# Mutations in a minibinder against a SUKH-4 family immunity protein

The target was a SUKH-4 family immunity protein from Actinomycetes.

Target sequence: MESDDAIERALTPLRPITYAKIPVEGRWRKPPFPDHLLDGRTVAVVCEDSGISLLGVDRDGGEVLIVGADEGPRPVNRSAALLVACAEVFRKARREAKRAEDDDEELEAIAARTLAAFAEIDPHAVRDENQVWSVAAEELGYGL

Starting binder sequence: MNEKIVEKMKKIYERMVRAGRIDPDDAGTNPKIRKALHLLFVRKLILSEEKVDEAMEEFLRSI

Predicted structure:
């Protein structure tokens, strides 16, 4: 079982960067994390974007999941530590994409490198092209 | 049927405009911004590309 202390320790490096807008936005919670029962899984809620989504950590095994208002849980990362590792990569890639401005070749290269980095860190996070990190990497190619 | 999805799209879009990440004067006509919004909606709303496609035209008319 993933305790609140274990989850918080893993998420600690993320606390400074949540202010900087990573692809998982919302109100980031501090312990104690409320539990939600989702498809028979007990999930500690760590971030809420009211009316849009919830981000949680499965207490059994530590998988990070995201839930939409009308959509059931989807995988984000195999663990909270891996979520943080991807967030750090993404923050750097976003700065690179901003500097690239309208250079479509450079933006496409940044997106490809970022997706490859995510796959190296956590293949689970980018197995499907519609997963949070897969889409976030693709977005870099369009300069947002 | 798409009304709830479009309401959420508008909420997300308005956040982007307030944050200075999207110029509202450019959003309806720039195909790069349109594609970026499509991806953003897939990610933020946890929807398929098809569901976003279905709602996207109505969303664009509303802004």

All structures and binding effects here are computed predictions, and experiments might show otherwise.

## Round 1: R15L+A19G

In the starting binder, the first reference, helix 1 residue R15 formed a salt bridge with target D49, while A19 had no stable contact. Variant R15L+A19G was predicted to be a severely compromised binder. It could not be placed reliably on the target, possibly because leucine cannot pair with aspartate and glycine destabilizes helices.

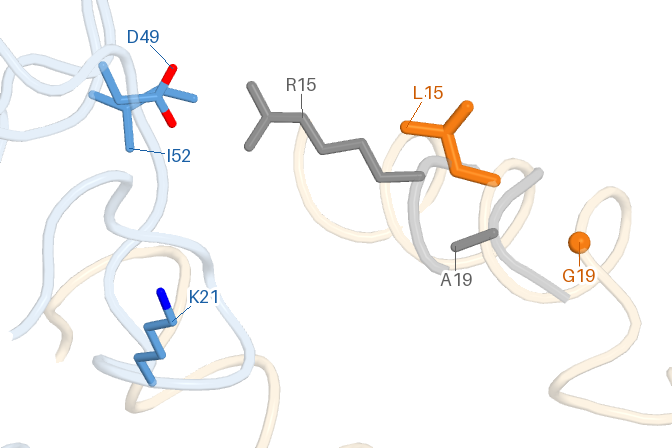
R15L+A19G, with old side chains in gray, new ones in orange, and target K21, D49 and I52 in blue. Only one of the repeated predictions is pictured each time, with dashes for its possible hydrogen bonds; the description keeps to bonds found in a majority of the models.

## Round 2: L39I+L45F

In binder helix 2, L39 lay against target V135, E138, E139 and Y142, and L45 grazed target I52. With L39I+L45F, engagement was expected to be greatly impaired. No dependable bound arrangement emerged; branching near the backbone at 39 or added bulk at 45 may have fitted poorly.

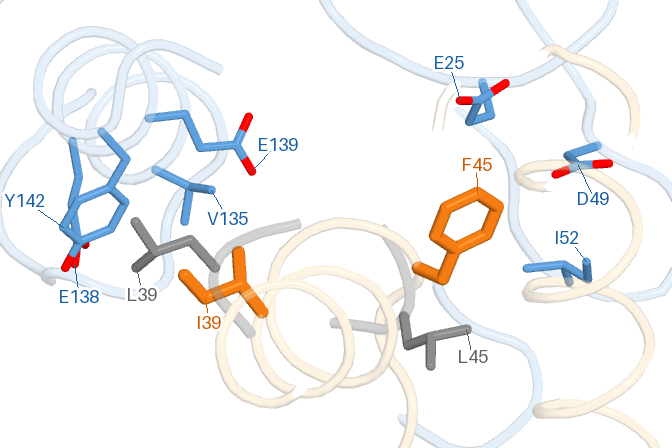
L39I+L45F with target I52, V135, E138, E139 and Y142.

## Round 3: N30D+I46G

Binder loop residue I46 rested on target I66, G68 and R74, while N30 had no lasting contact. The N30D+I46G complex was modelled as much less tight than the reference. Its geometry was uncertain, but losing the isoleucine's packing was a plausible cause.

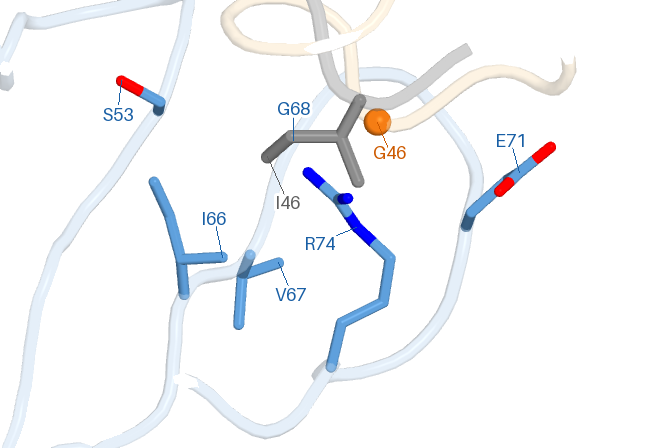
I46G with target I66, V67, G68 and R74.

## Round 4: K8E+L39R

Binder K8, in helix 1, brushed target G51 and A69, while L39 met the target helix bearing V135, E138, E139 and Y142. Placed in the reference, K8E+L39R appeared favorable to predicted binding, and both mutations were carried forward.

Binder R39 still packed against target V135 and E138, adding a salt bridge to E138 and hydrogen bonds to N130 and the E129 backbone. Binder E8 only skimmed the target. Elsewhere, binder L47 and E49 gained hydrogen bonds to target R74 and N130, respectively, and binder I12 left target I52. Arginine probably suited this acidic patch by combining packing with positive charge, although neither mutation was tested alone.

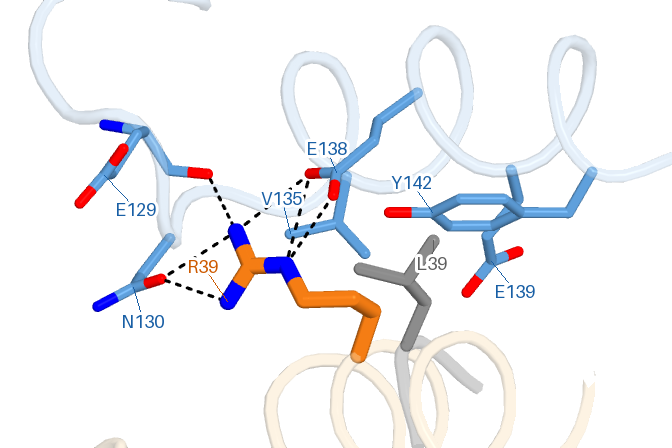
L39R with target E129, N130, V135 and E138.

## Round 5: K4R+L40F

Binder K4, in helix 1, formed a salt bridge with target D70, and L40, in helix 2, lightly contacted target E139. Variant K4R+L40F was computed to be an improved binder and became the reference.

Binder R4 kept the bridge, and F40 only grazed target Y19 and E139, so these contacts did not explain the gain. Indirect changes may have helped: the binder's S48 backbone hydrogen-bonded to target E71, which lost its bridge to binder K51, and binder R21 no longer sat near the like-charged target R94.

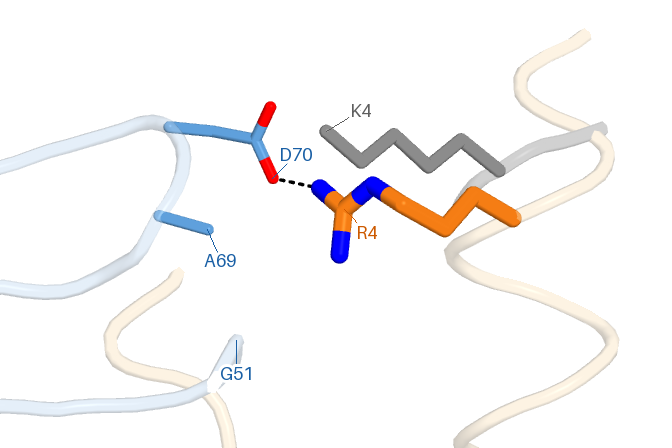
K4R with target G51, A69 and D70.

## Round 6: R15K+K32Y

Binder R15 now only brushed target E25, while K32, in helix 2, formed a salt bridge with target D104 and leaned on Y142. Taking on R15K+K32Y was predicted to impair engagement severely. Binder K15 had no stable contact, and Y32 retained the packing but not the bridge. The lost charge pair may have outweighed new packing between binder F40 and target E139.

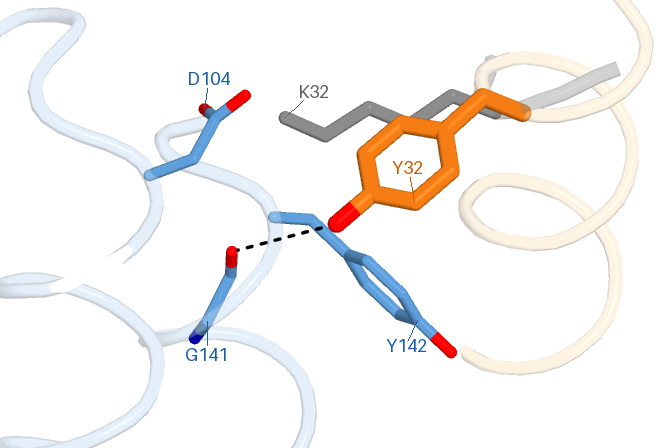
K32Y with target D104, G141 and Y142.

## Round 7: F40V+L45E

Binder F40 made marginal contact with target Y19 and E139, as did L45 with target I52 and G68. The F40V+L45E complex was predicted to be far less tight than the reference. No reliable binding mode was found, and the slight original contacts offered little explanation.

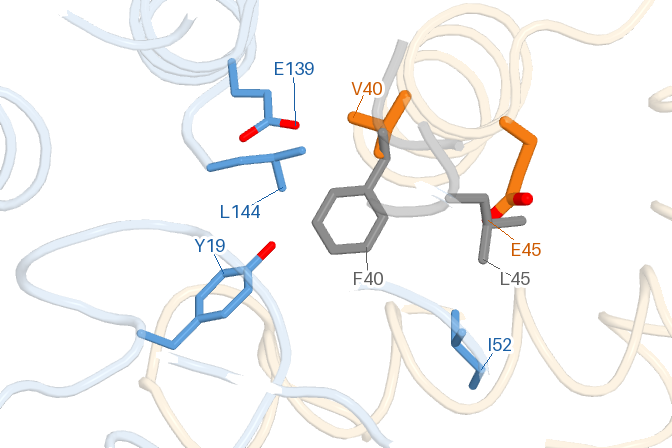
F40V+L45E with target Y19, I52, E139 and L144.

## Round 8: R4K+K32N

Binder R4 paired with target D70, and binder K32 engaged target D104 and Y142. In the model, R4K+K32N seemed highly unfavorable to binding. Binder K4 kept its salt bridge, but N32 had no persistent contact, suggesting that the shorter, neutral side chain was costly. Binder R21 also lost its hydrogen bond to the target L144 backbone, and binder I46 left target V67.

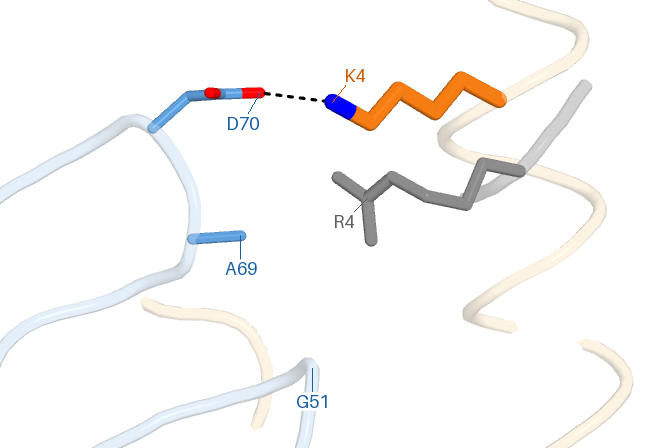
R4K with target G51, A69 and D70.

## Round 9: K32D+I33T

Binder K32 reached target D104 and Y142, whereas its neighbor I33 had no regular target partner. Variant K32D+I33T was modelled as a much poorer binder. Neither new residue held a contact, and binder K44 exchanged its bridge to target E25 for a hydrogen bond to Y19. An aspartate was probably ill suited to facing the acidic target D104.

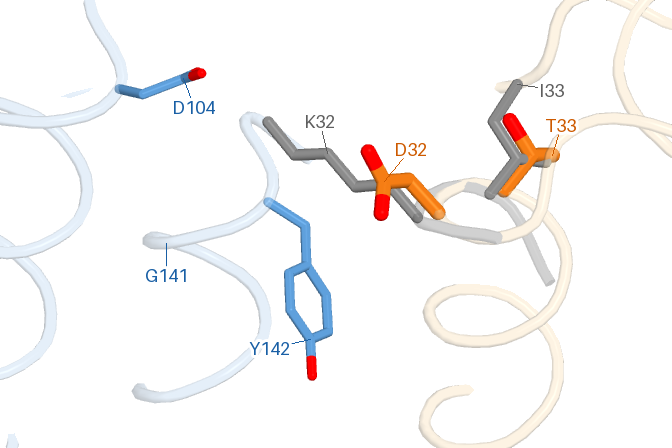
K32D+I33T with target D104, G141 and Y142.

## Round 10: R15E+K44N

Binder R15 grazed target E25, with which helix 2 residue K44 packed and formed a salt bridge. With R15E+K44N, engagement was expected to be impaired. Binder E15 had no stable contact, and N44 hydrogen-bonded to target Y19 instead of E25. That neutral bond apparently did not compensate for removing positive charge near an acidic loop.

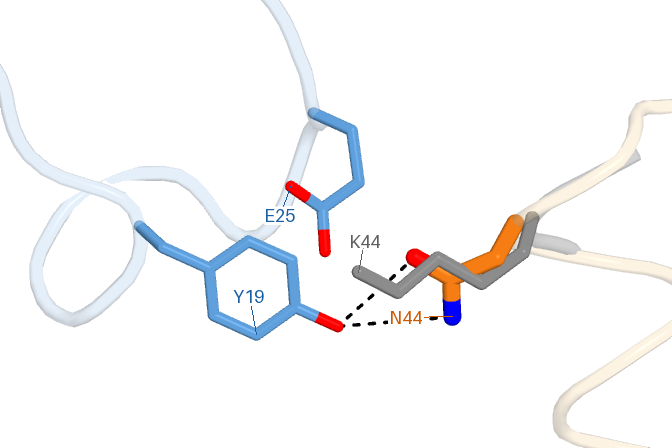
K44N with target Y19 and E25.

## Round 11: N2Q+E49K

Binder N2 skimmed target D70. Binder E49, in helix 3, packed against and hydrogen-bonded to target N130, near the like-charged E129. The N2Q+E49K complex was computed to be less tight than the reference. Binder Q2 lost contact, and K49 scarcely reached target N130. The lost interactions may have mattered more than the relieved repulsion.

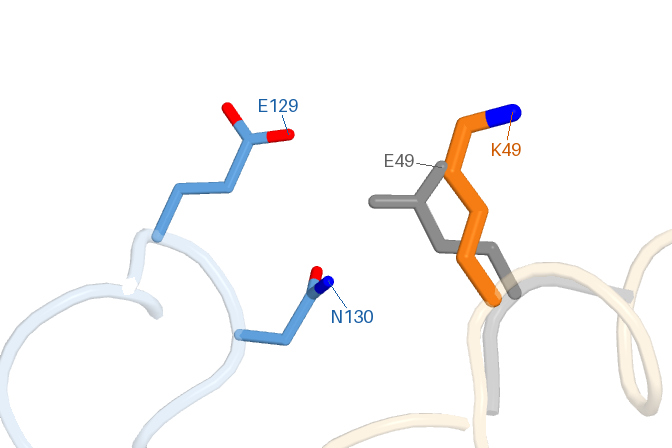
E49K with target E129 and N130.

## Round 12: K32G+R43H

Binder K32 contacted target D104 and Y142. Binder R43, also in helix 2, lay against target Y19, V132, V135 and A136, hydrogen-bonded to Y19 and the P23 backbone, and formed a salt bridge with E139. K32G+R43H appeared strongly unfavorable to predicted binding. The variant had no trustworthy placement, perhaps because neither replacement supplied the original reach or charge.

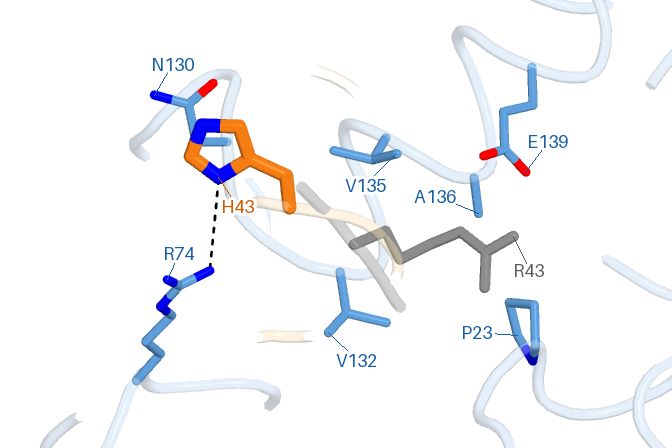
R43H with target P23, V132, V135, A136 and E139.

## Round 13: K32R+R43Y

In the reference, binder K32 and R43 formed salt bridges with target D104 and E139, respectively. Variant K32R+R43Y was predicted to be a far weaker binder.

Binder R32 retained the lysine's contacts and added a hydrogen bond to the target Y142 backbone. Binder Y43 preserved the hydrogen bonds and valine contacts, but lost the bridge to target E139 and packing against Y19 and A136. These losses were a likely cause, although contacts also shifted elsewhere.

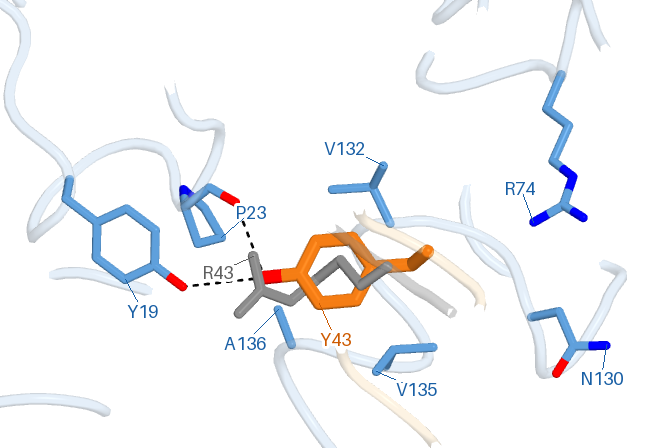
R43Y with target Y19, P23, V132, V135 and A136.

## Round 14: F40N+I46H

Binder F40 brushed target Y19 and E139, while I46 sat on target strand residues I66, V67, G68 and R74. The F40N+I46H complex was expected to be much less tight than the reference. Its arrangement was unresolved; the more polar replacements may have disrupted nonpolar packing.

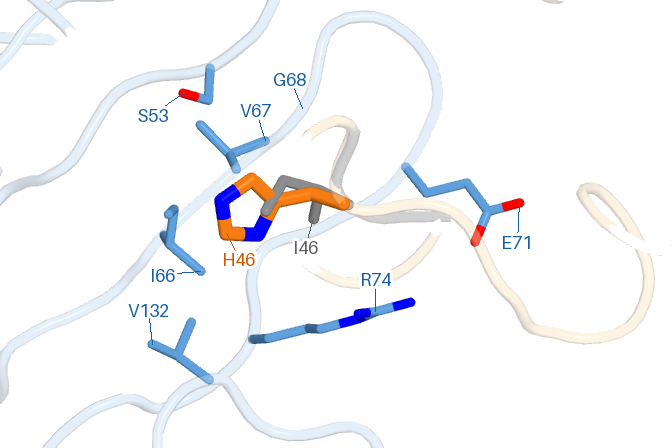
I46H, overlaid on the reference pose, with target I66, V67, G68 and R74.

## Round 15: K32R+F40Y

Binder K32 engaged target D104 and Y142, and F40 lightly met target Y19 and E139. Within the reference, K32R+F40Y seemed very unfavorable to modelled binding. Binder R32 kept the lysine's contacts and hydrogen-bonded to the target G141 backbone, while Y40 hydrogen-bonded to target E25. These contacts did not account for the decline, and a cost from K32R remained possible both here and in round 13.

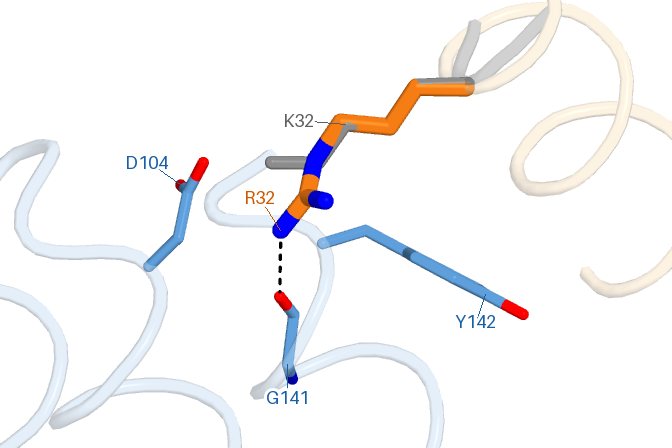
K32R with target D104, G141 and Y142.

## Round 16: R39D+I46P

Binder R39 paired with target E138 and contacted E129, N130, V135 and Y142, while binder I46 covered the target strands around V67 and R74. With R39D+I46P, engagement was predicted to be greatly impaired. No credible complex emerged. Aspartate may have been repelled by target E138, and proline may have distorted the binder loop.

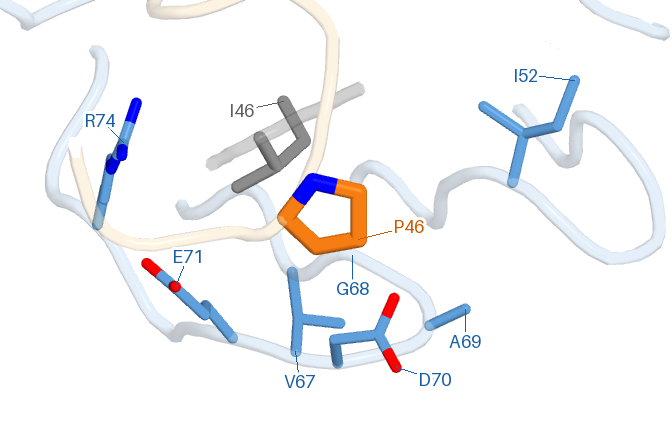
I46P, overlaid on the reference pose, with target V67, G68, E71 and R74.

## Final design

The best design was the round 5 variant, K4R+K8E+L39R+L40F. It was predicted to bind far better than the starting binder, with a confidently modelled interface.

Final binder sequence: MNERIVEEMKKIYERMVRAGRIDPDDAGTNPKIRKALHRFFVRKLILSEEKVDEAMEEFLRSI

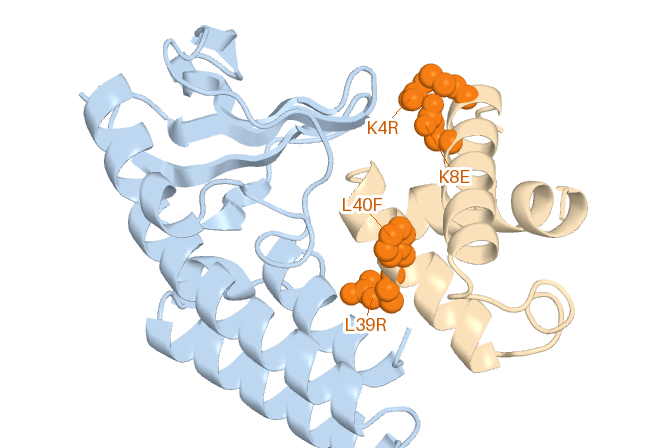
The final complex, with the target in pale blue, the binder in pale orange and side chains that differ from the start as orange spheres.

## What the predictions favored

The predictions favored long, positively charged side chains along binder helix 2: K32 facing target D104, R39 facing E138, R43 facing E139 and K44 facing E25. These residues packed against the target as well as pairing with its charges. The preferred design also placed hydrophobic binder I46 on the target strands, a basic residue at binder position 4 beside target D70, and binder E49 within hydrogen-bonding reach of target N130. Binder F40 and L45 were best retained despite their slight contacts.

The predictions disfavored removing or reversing the helix 2 charges, placing glycine, histidine or proline at binder position 46, and trading salt bridges for neutral hydrogen bonds. Even the conservative K32R appeared only in variants predicted to bind much less well. Because mutations always came in pairs, each positional preference remained an inference.